# Side-chain swaps in a nanobody against Hfq

The starting design is a 125-residue nanobody modelled against Hfq, a bacterial RNA-binding protein. All structures and binding outcomes here come from computer prediction, with nothing measured experimentally.

Target sequence: MEQNNQAILQDQLLSKAMEENKPVTVYLTRGNRITGYVKSFDRFCILLEVNGEEQLIFKHAVSTVVPQR

Starting nanobody: QVQLVESGGGSVQAGGSLRLSCAASGRTSRLSSMAWFRQAPGKERENVAVIILILGTTYYAESVKGRFTISRDNAKNTVYLQMNSLKPEDTAVYYCAATYYAADSLDIEPYVRYWGQGTQVTVSS

Predicted starting complex, target first:
Amino acid sequence: MEQNNQAILQDQLLSKAMEENKPVTVYLTRGNRITGYVKSFDRFCILLEVNGEEQLIFKHAVSTVVPQR
Amino acid sequence: QVQLVESGGGSVQAGGSLRLSCAASGRTSRLSSMAWFRQAPGKERENVAVIILILGTTYYAESVKGRFTISRDNAKNTVYLQMNSLKPEDTAVYYCAATYYAADSLDIEPYVRYWGQGTQVTVSS
Repeated sequence: MEQNNQAILQDQLLSKAMEENKPVTVYLTRGNRITGYVKSFDRFCILLEVNGEEQLIFKHAVSTVVPQR
Repeated sequence: QVQLVESGGGSVQAGGSLRLSCAASGRTSRLSSMAWFRQAPGKERENVAVIILILGTTYYAESVKGRFTISRDNAKNTVYLQMNSLKPEDTAVYYCAATYYAADSLDIEPYVRYWGQGTQVTVSS
């Protein structure tokens, strides 16, 4: 069943948001936040769609990711 | 929701060829990568090949390079595994897998969201 889920929890959360087509709020270490739909992600980046525009967020600048219920 | 259905498995003599297919249905447009894994009895499941659906980039396990080819159809809903020069050690249940993660290597198993039911490949000497 589960393999190394704890090592990749952030990416499991991103995958679930994409599967459910639900937006996430990404809080940056500078304190601002961005809410949008995850279009793609890899090891370094999250690509969000915000009001029809794509924003590339580098994961090293992220403090918290909150999926919308 | 995505469902994956494998087909094309069977029995073949060593040196022969098989082509596996994996059809994805449901909400498939957000999938980033698909892959083939295999598991022989008593062994750990291993990733055999990965394809990035949009880019077509592929990754292969060293044990199958030059013999296996992963590919996709134009609609990117079906992936194939062409298996040539088959060996008895290729005998396994082969599973199709899909993920939203933009793969950059074979190391995608923790990111897999959907698995197929598996199809048996048996290679006799």

Numbering runs sequentially along each chain, without an antibody scheme. The nanobody's CDR3 loop lies against a target helix spanning Ile8 to Glu19 and reaches Hfq's Phe41, on a strand, and the following loop residues Asp42 and Arg43. From CDR1, Arg30 meets Hfq's Asn21.

Every swap is in the nanobody. Each variant is compared with the baseline, the best design so far.

## Tyrosine 100 to arginine, aspartate 104 to tyrosine

Problem: In CDR3, Tyr100 rests against Hfq's Ser15, Met18 and Glu19, while Asp104 forms a salt bridge with Hfq's Arg43. How does this variant fare?

Solution: It is predicted to bind more weakly, with no reliable placement on the target. Tyrosine cannot supply the salt bridge, and flexible arginine may cover the helix less well than a ring.

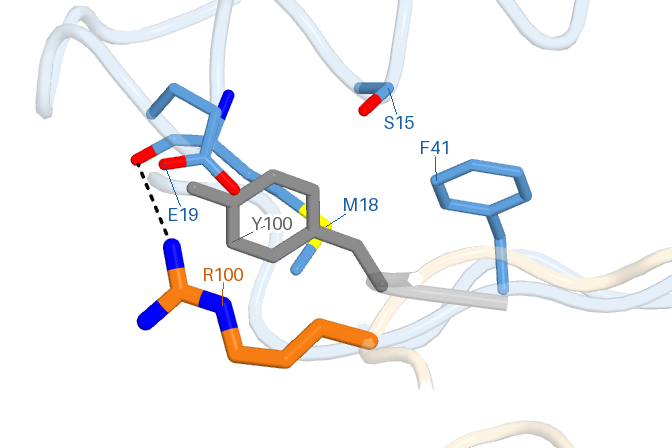
Tyrosine 100 to arginine near Hfq's Ser15, Met18 and Glu19, with the old side chain gray, the new one orange and target residues blue. The close-ups each come from a single predicted structure, whose polar contacts are dashed; the text counts only contacts that most of the models share.

## Tyrosine 100 to tryptophan, tyrosine 114 to histidine

Problem: Tyr100 covers Hfq's Ser15, Met18 and Glu19, and Tyr114, also in CDR3, hydrogen-bonds to that glutamate. What do different rings do?

Solution: The variant underperforms in silico, and its position is uncertain. Histidine may be too short to reach Glu19, though either swap could be responsible.

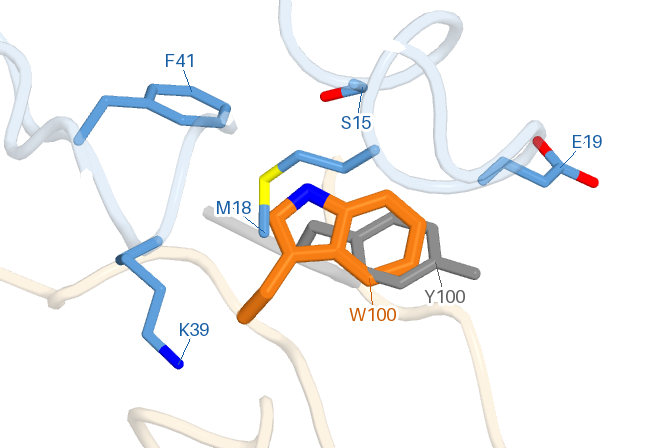
Tyrosine 100 to tryptophan beside Hfq's Ser15, Met18 and Glu19.

## Arginine 30 to methionine, tyrosine 111 to alanine

Problem: Arg30 hydrogen-bonds to Hfq's Asn21, and CDR3's Tyr111 leans on Hfq's Ile8 and Asp11. What follows from replacing both?

Solution: Predicted binding is reduced, and no dependable pose emerges. Methionine lacks arginine's hydrogen-bond donors, and alanine probably leaves Ile8 poorly covered.

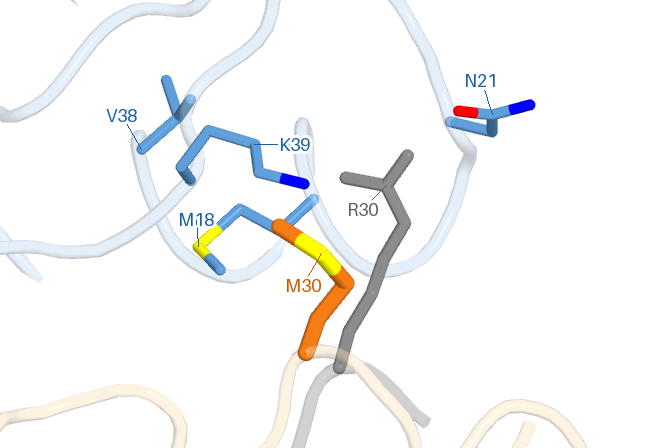
Arginine 30 to methionine near Hfq's Met18 and Asn21.

## Tyrosine 101 to glycine, arginine 113 to leucine

Problem: Within CDR3, Tyr101 contacts Hfq's Phe41 and Asp42. Arg113 lies along Hfq's Ser15 and Lys16 and forms a salt bridge with Glu19. Which way does the prediction move?

Solution: The modelled interaction gets weaker, with no clear docking arrangement. Losing the charge pair is a plausible cause, but a ring disappears too.

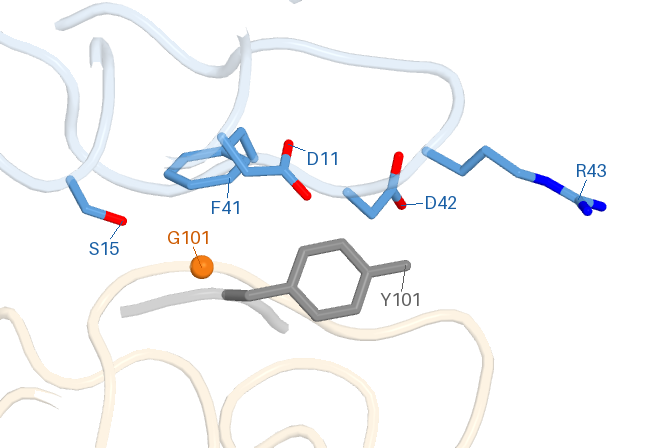
Tyrosine 101 to glycine near Hfq's Phe41, Asp42 and Arg43.

## Arginine 30 to valine, tyrosine 101 to proline

Problem: Arg30 meets Hfq's Asn21, and Tyr101 meets Hfq's Phe41 and Asp42. How do two compact replacements compare?

Solution: This is a poorer predicted binder, and it cannot be placed with confidence. Proline restricts the backbone, perhaps disturbing neighbouring Ala102's hydrogen bond to the target strand.

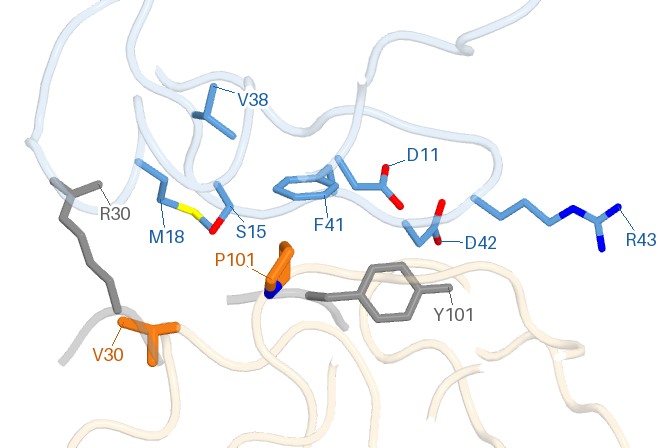
Tyrosine 101 to proline and arginine 30 to valine, with Hfq's Met18, Phe41 and Asp42.

## Arginine 30 to glutamine, tyrosine 100 to leucine

Problem: Arg30 bonds to Hfq's Asn21, just beyond the helix patch under Tyr100. What happens with an amide and a branched hydrocarbon here?

Solution: The variant is predicted to bind more weakly and has no settled pose. Leucine may cover less of Hfq's Ser15, Met18 and Glu19, although glutamine's effect cannot be separated.

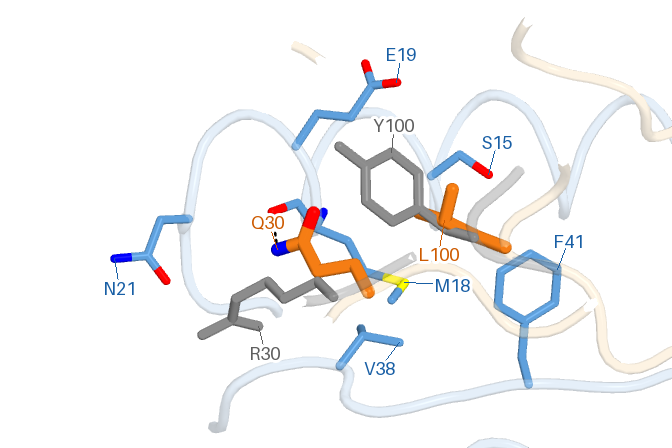
Tyrosine 100 to leucine and arginine 30 to glutamine, with Hfq's Met18, Glu19 and Asn21.

## Arginine 30 to asparagine, alanine 102 to leucine

Problem: Arg30 contacts Hfq's Asn21, while CDR3's Ala102 makes a backbone-to-backbone hydrogen bond with Hfq's Phe41. What comes of shrinking one and enlarging the other?

Solution: Predicted binding is improved, and this becomes the baseline. Asn30 hydrogen-bonds to the backbone of Hfq's Met18, and Leu102 keeps the strand bond, while the nanobody's Pro110 loses touch with Hfq's Ile8. The new bond or leucine's extra nonpolar surface may explain the gain.

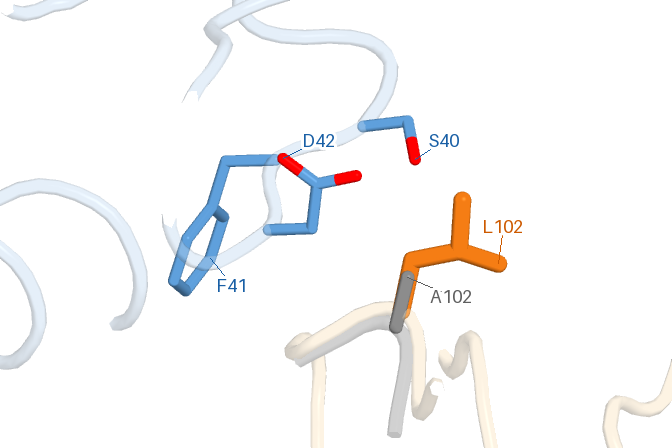
Alanine 102 to leucine beside Hfq's Ser40, Phe41 and Asp42.

## Tyrosine 100 to tryptophan, tyrosine 101 to glycine

Problem: Tyr100 still covers Hfq's Ser15, Met18 and Glu19, and Tyr101 now touches Hfq's Phe41, Asp42 and Arg43. What does redistributing their bulk do?

Solution: The modelled interaction gets much weaker, and the pose becomes unreliable. A bigger ring beside a flexible glycine may unsettle this version of the loop.

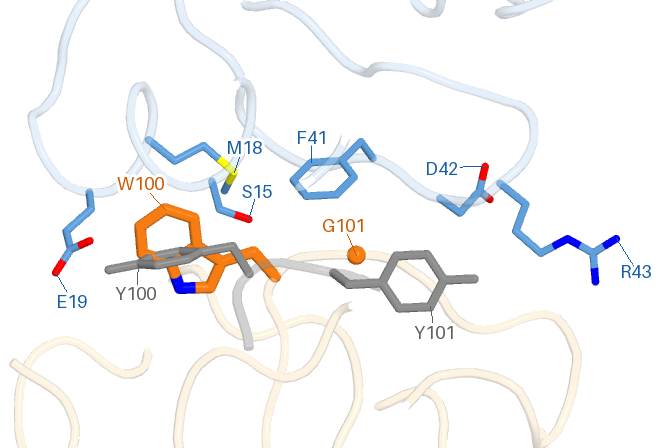
Tyrosine 100 to tryptophan and tyrosine 101 to glycine, with Hfq's Met18, Glu19 and Phe41.

## Tyrosine 100 to tryptophan, tyrosine 111 to phenylalanine

Problem: Both tyrosines lie on the target helix, Tyr100 around Met18 and Tyr111 on Ile8 and Asp11. How do rings without hydroxyls perform?

Solution: The variant underperforms badly in silico. With no trustworthy pose, contacts cannot explain why such conservative swaps cost so much.

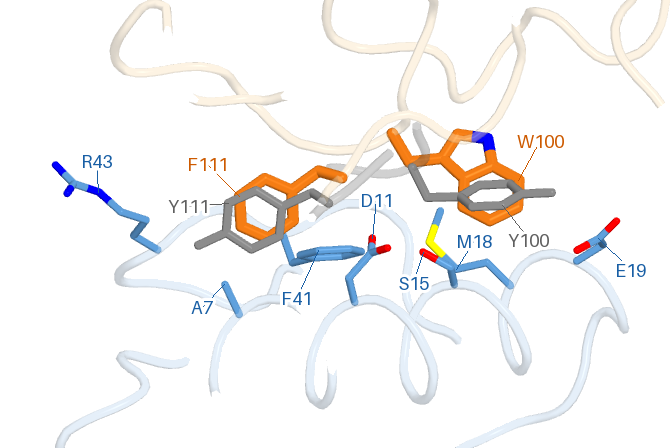
Tyrosine 100 to tryptophan and tyrosine 111 to phenylalanine, with Hfq's Asp11, Ser15 and Met18.

## Tyrosine 101 to glycine, tyrosine 111 to phenylalanine

Problem: Tyr101 touches Hfq's Phe41, Asp42 and Arg43, and Tyr111 touches Hfq's Ile8 and Asp11. What does this pairing give?

Solution: It is a better predicted binder, and both swaps carry forward. Gly101 only grazes the target, while Phe111 adds contact with Hfq's Ala7. Leu102 now meets Hfq's Asp42 and Pro110 regains Ile8, though Arg113 leaves Lys16. Removing a ring may let the loop settle, with phenylalanine suiting the nonpolar Ala7 and Ile8. Both swaps appeared in losing variants, so context evidently matters.

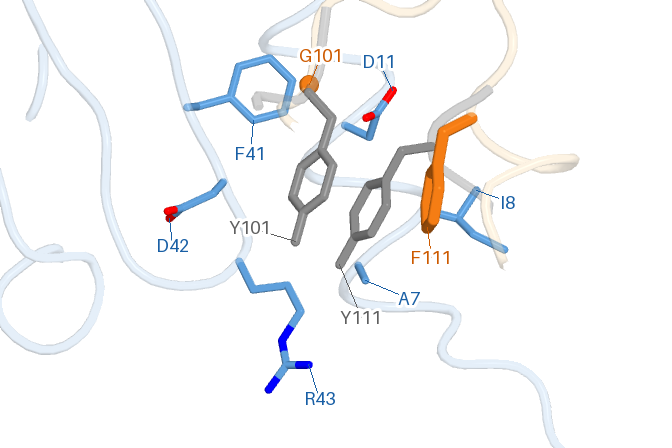
Tyrosine 111 to phenylalanine and tyrosine 101 to glycine, with Hfq's Ala7, Ile8, Asp11 and Phe41.

## Phenylalanine 111 to leucine, tyrosine 114 to arginine

Problem: Phe111 covers Hfq's Ala7, Ile8 and Asp11, and Tyr114 hydrogen-bonds to Hfq's Glu19. What happens without these rings?

Solution: Predicted binding is sharply reduced, leaving no convincing pose. Arginine could in principle pair with glutamate, but shape may matter more at one or both sites.

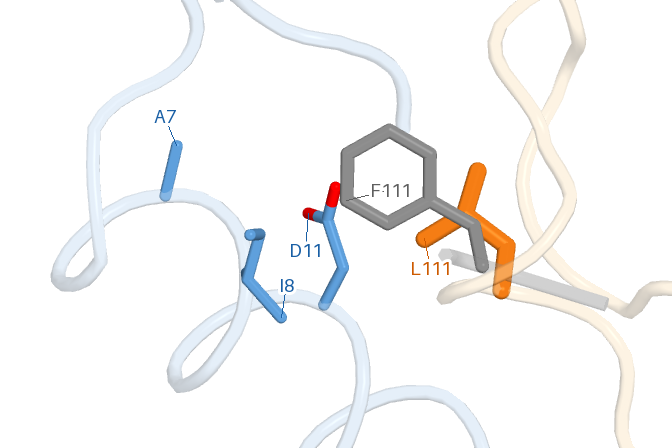
Phenylalanine 111 to leucine beside Hfq's Ala7, Ile8 and Asp11.

## Asparagine 30 to phenylalanine, leucine 102 to arginine

Problem: Asn30 now only brushes Hfq's Met18. Leu102 bonds to the backbone of Hfq's Phe41 and nestles against Phe41 and Asp42. How do larger side chains fare?

Solution: The variant is predicted to bind far more weakly, and its placement is doubtful. Arginine might be attracted to Asp42 but repelled by Hfq's Arg43, and phenylalanine may crowd CDR1.

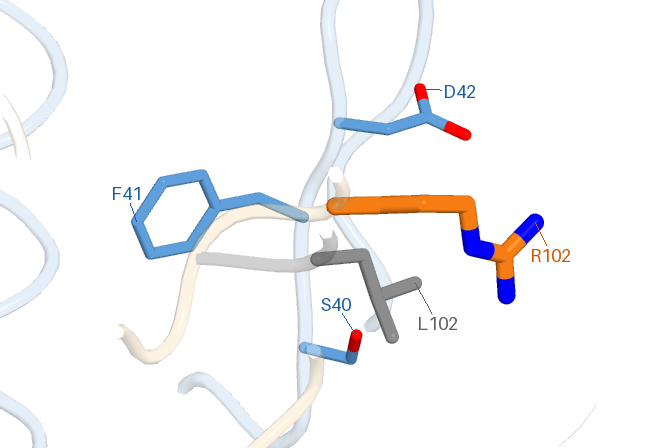
Leucine 102 to arginine beside Hfq's Ser40, Phe41 and Asp42.

## Aspartate 104 to serine, tyrosine 114 to phenylalanine

Problem: Asp104 pairs with Hfq's Arg43, and Tyr114 bonds to Hfq's Glu19. What is the effect of trimming both?

Solution: This is a much poorer predicted binder, without a reliable pose. Serine lacks the charge and phenylalanine the hydroxyl, so polar anchors probably vanish on both sides of the site.

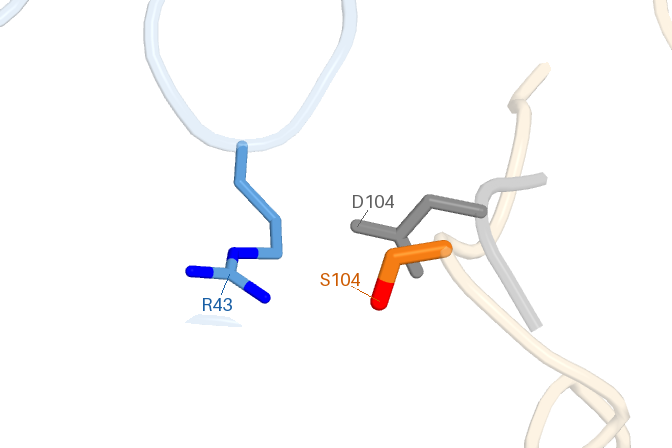
Aspartate 104 to serine near Hfq's Arg43, with the variant laid onto the earlier design's pose.

## Serine 32 to glycine, tyrosine 100 to tryptophan

Problem: Ser32 in CDR1 has no consistent target contact, while Tyr100 rests on Hfq's Ser15, Met18 and Glu19. How does this combination compare?

Solution: It strongly outperforms the baseline in silico and replaces it. Gly32 makes no consistent contact either, and Trp100 touches the same residues as tyrosine, so the contacts alone do not explain the gain. The broader ring may cover the helix better. Since tryptophan featured in earlier losing variants, it may need room from Gly32 or the combination of Gly101 and Phe111.

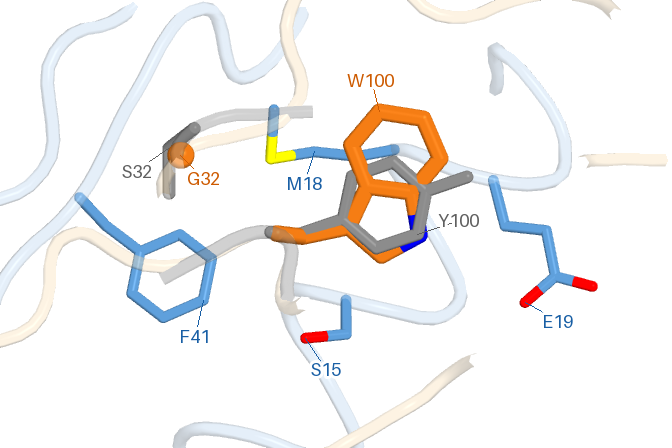
Tyrosine 100 to tryptophan and serine 32 to glycine, with Hfq's Ser15, Met18 and Glu19.

## Asparagine 30 to threonine, tyrosine 114 to glutamate

Problem: Asn30 skims Hfq's Met18 and Lys39, while Tyr114 both leans on and hydrogen-bonds to Hfq's Glu19. What do these polar replacements do?

Solution: The modelled interaction gets far weaker, with no well-defined pose. Repulsion between Glu114 and the target's Glu19 is a likely contributor.

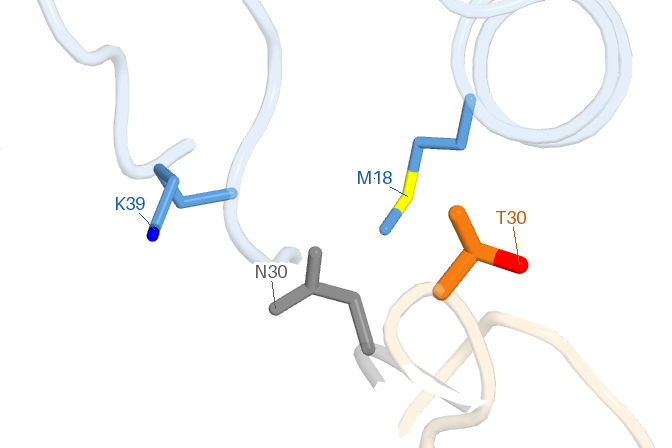
Asparagine 30 to threonine near Hfq's Met18 and Lys39, with the variant laid onto the earlier design's pose.

## Arginine 27 to phenylalanine, leucine 102 to tyrosine

Problem: CDR1's Arg27 hydrogen-bonds to the backbone of Hfq's Met18 and Glu19. Leu102 bonds to Hfq's Phe41 and touches Asp42. What do aromatic rings bring?

Solution: Predicted binding is greatly reduced, and the docking is uncertain. Phenylalanine's side chain cannot donate hydrogen bonds to the helix end, and tyrosine may be too bulky beside the strand.

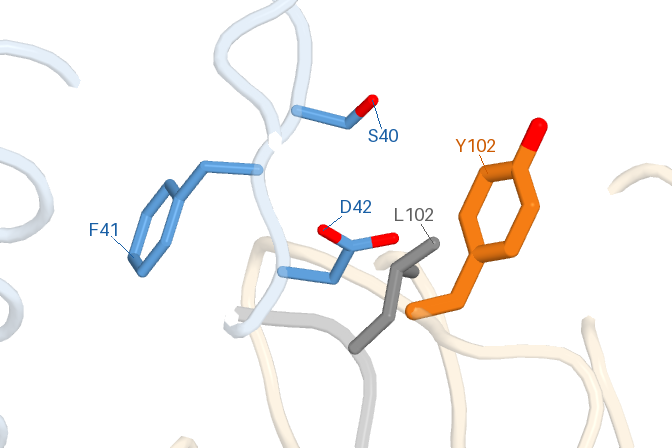
Leucine 102 to tyrosine beside Hfq's Ser40, Phe41 and Asp42.

## Aspartate 107 to arginine, arginine 113 to methionine

Problem: CDR3's Asp107 touches Hfq's Met1 and makes a backbone hydrogen bond to Gln3. Arg113 lies on Hfq's Ser15 and pairs with Glu19. What follows from changing both charges?

Solution: The variant is predicted to bind much more weakly. Arg107 has no lasting target contact, and Met113 touches Ser15 and Glu19 without a salt bridge. Trp100 gains a hydrogen bond to Glu19, but Pro110 loses Hfq's Ile8. The new bond apparently cannot offset these losses.

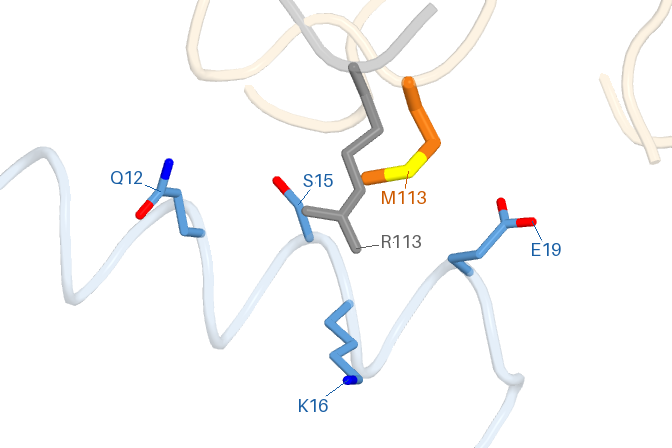
Arginine 113 to methionine beside Hfq's Ser15, Lys16 and Glu19.

## What this target wants from a binder

The best design carries Asn30, Gly32, Trp100, Gly101, Leu102 and Phe111. It is a far better predicted binder than the start, with a confidently modelled interface.

Final nanobody: QVQLVESGGGSVQAGGSLRLSCAASGRTSNLGSMAWFRQAPGKERENVAVIILILGTTYYAESVKGRFTISRDNAKNTVYLQMNSLKPEDTAVYYCAATWGLADSLDIEPFVRYWGQGTQVTVSS

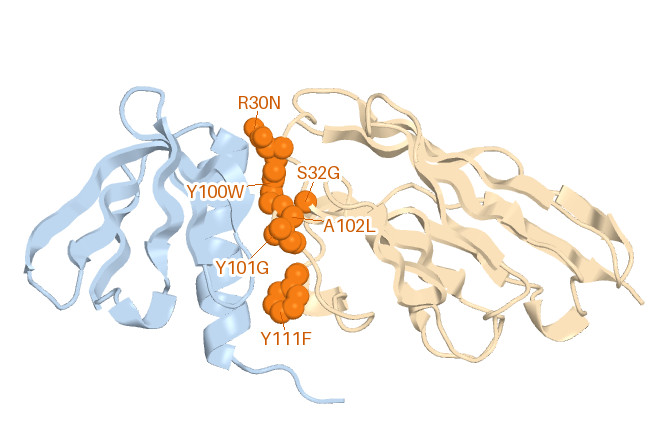
The final complex, with Hfq pale blue, the nanobody pale orange and side chains that differ from the start as orange spheres.

Because swaps always come in pairs, these preferences are inferences. The predictions favor aromatic cover for the target helix: Trp100 over Ser15, Met18 and Glu19, and Phe111, with Pro110 alongside, around Ala7 and Ile8. At the target strand, they favor a medium-sized nonpolar Leu102 whose backbone bonds to Phe41, with glycine beside it at 101.

They also favor keeping the polar anchors. Hfq's Glu19 takes a positive charge from Arg113 and a hydrogen bond from Tyr114, and Hfq's Arg43 pairs with acidic Asp104. Arg27 donates hydrogen bonds to the helix end, while Asp107 meets the target's N-terminus.

The predictions disfavor removing those anchors, placing an acid against Glu19, losing the ring at 100 or 111, and putting arginine or tyrosine at 102. Trp100, Gly101 and Phe111 each appear in both losing and winning variants, so a side chain is best judged together with its surroundings.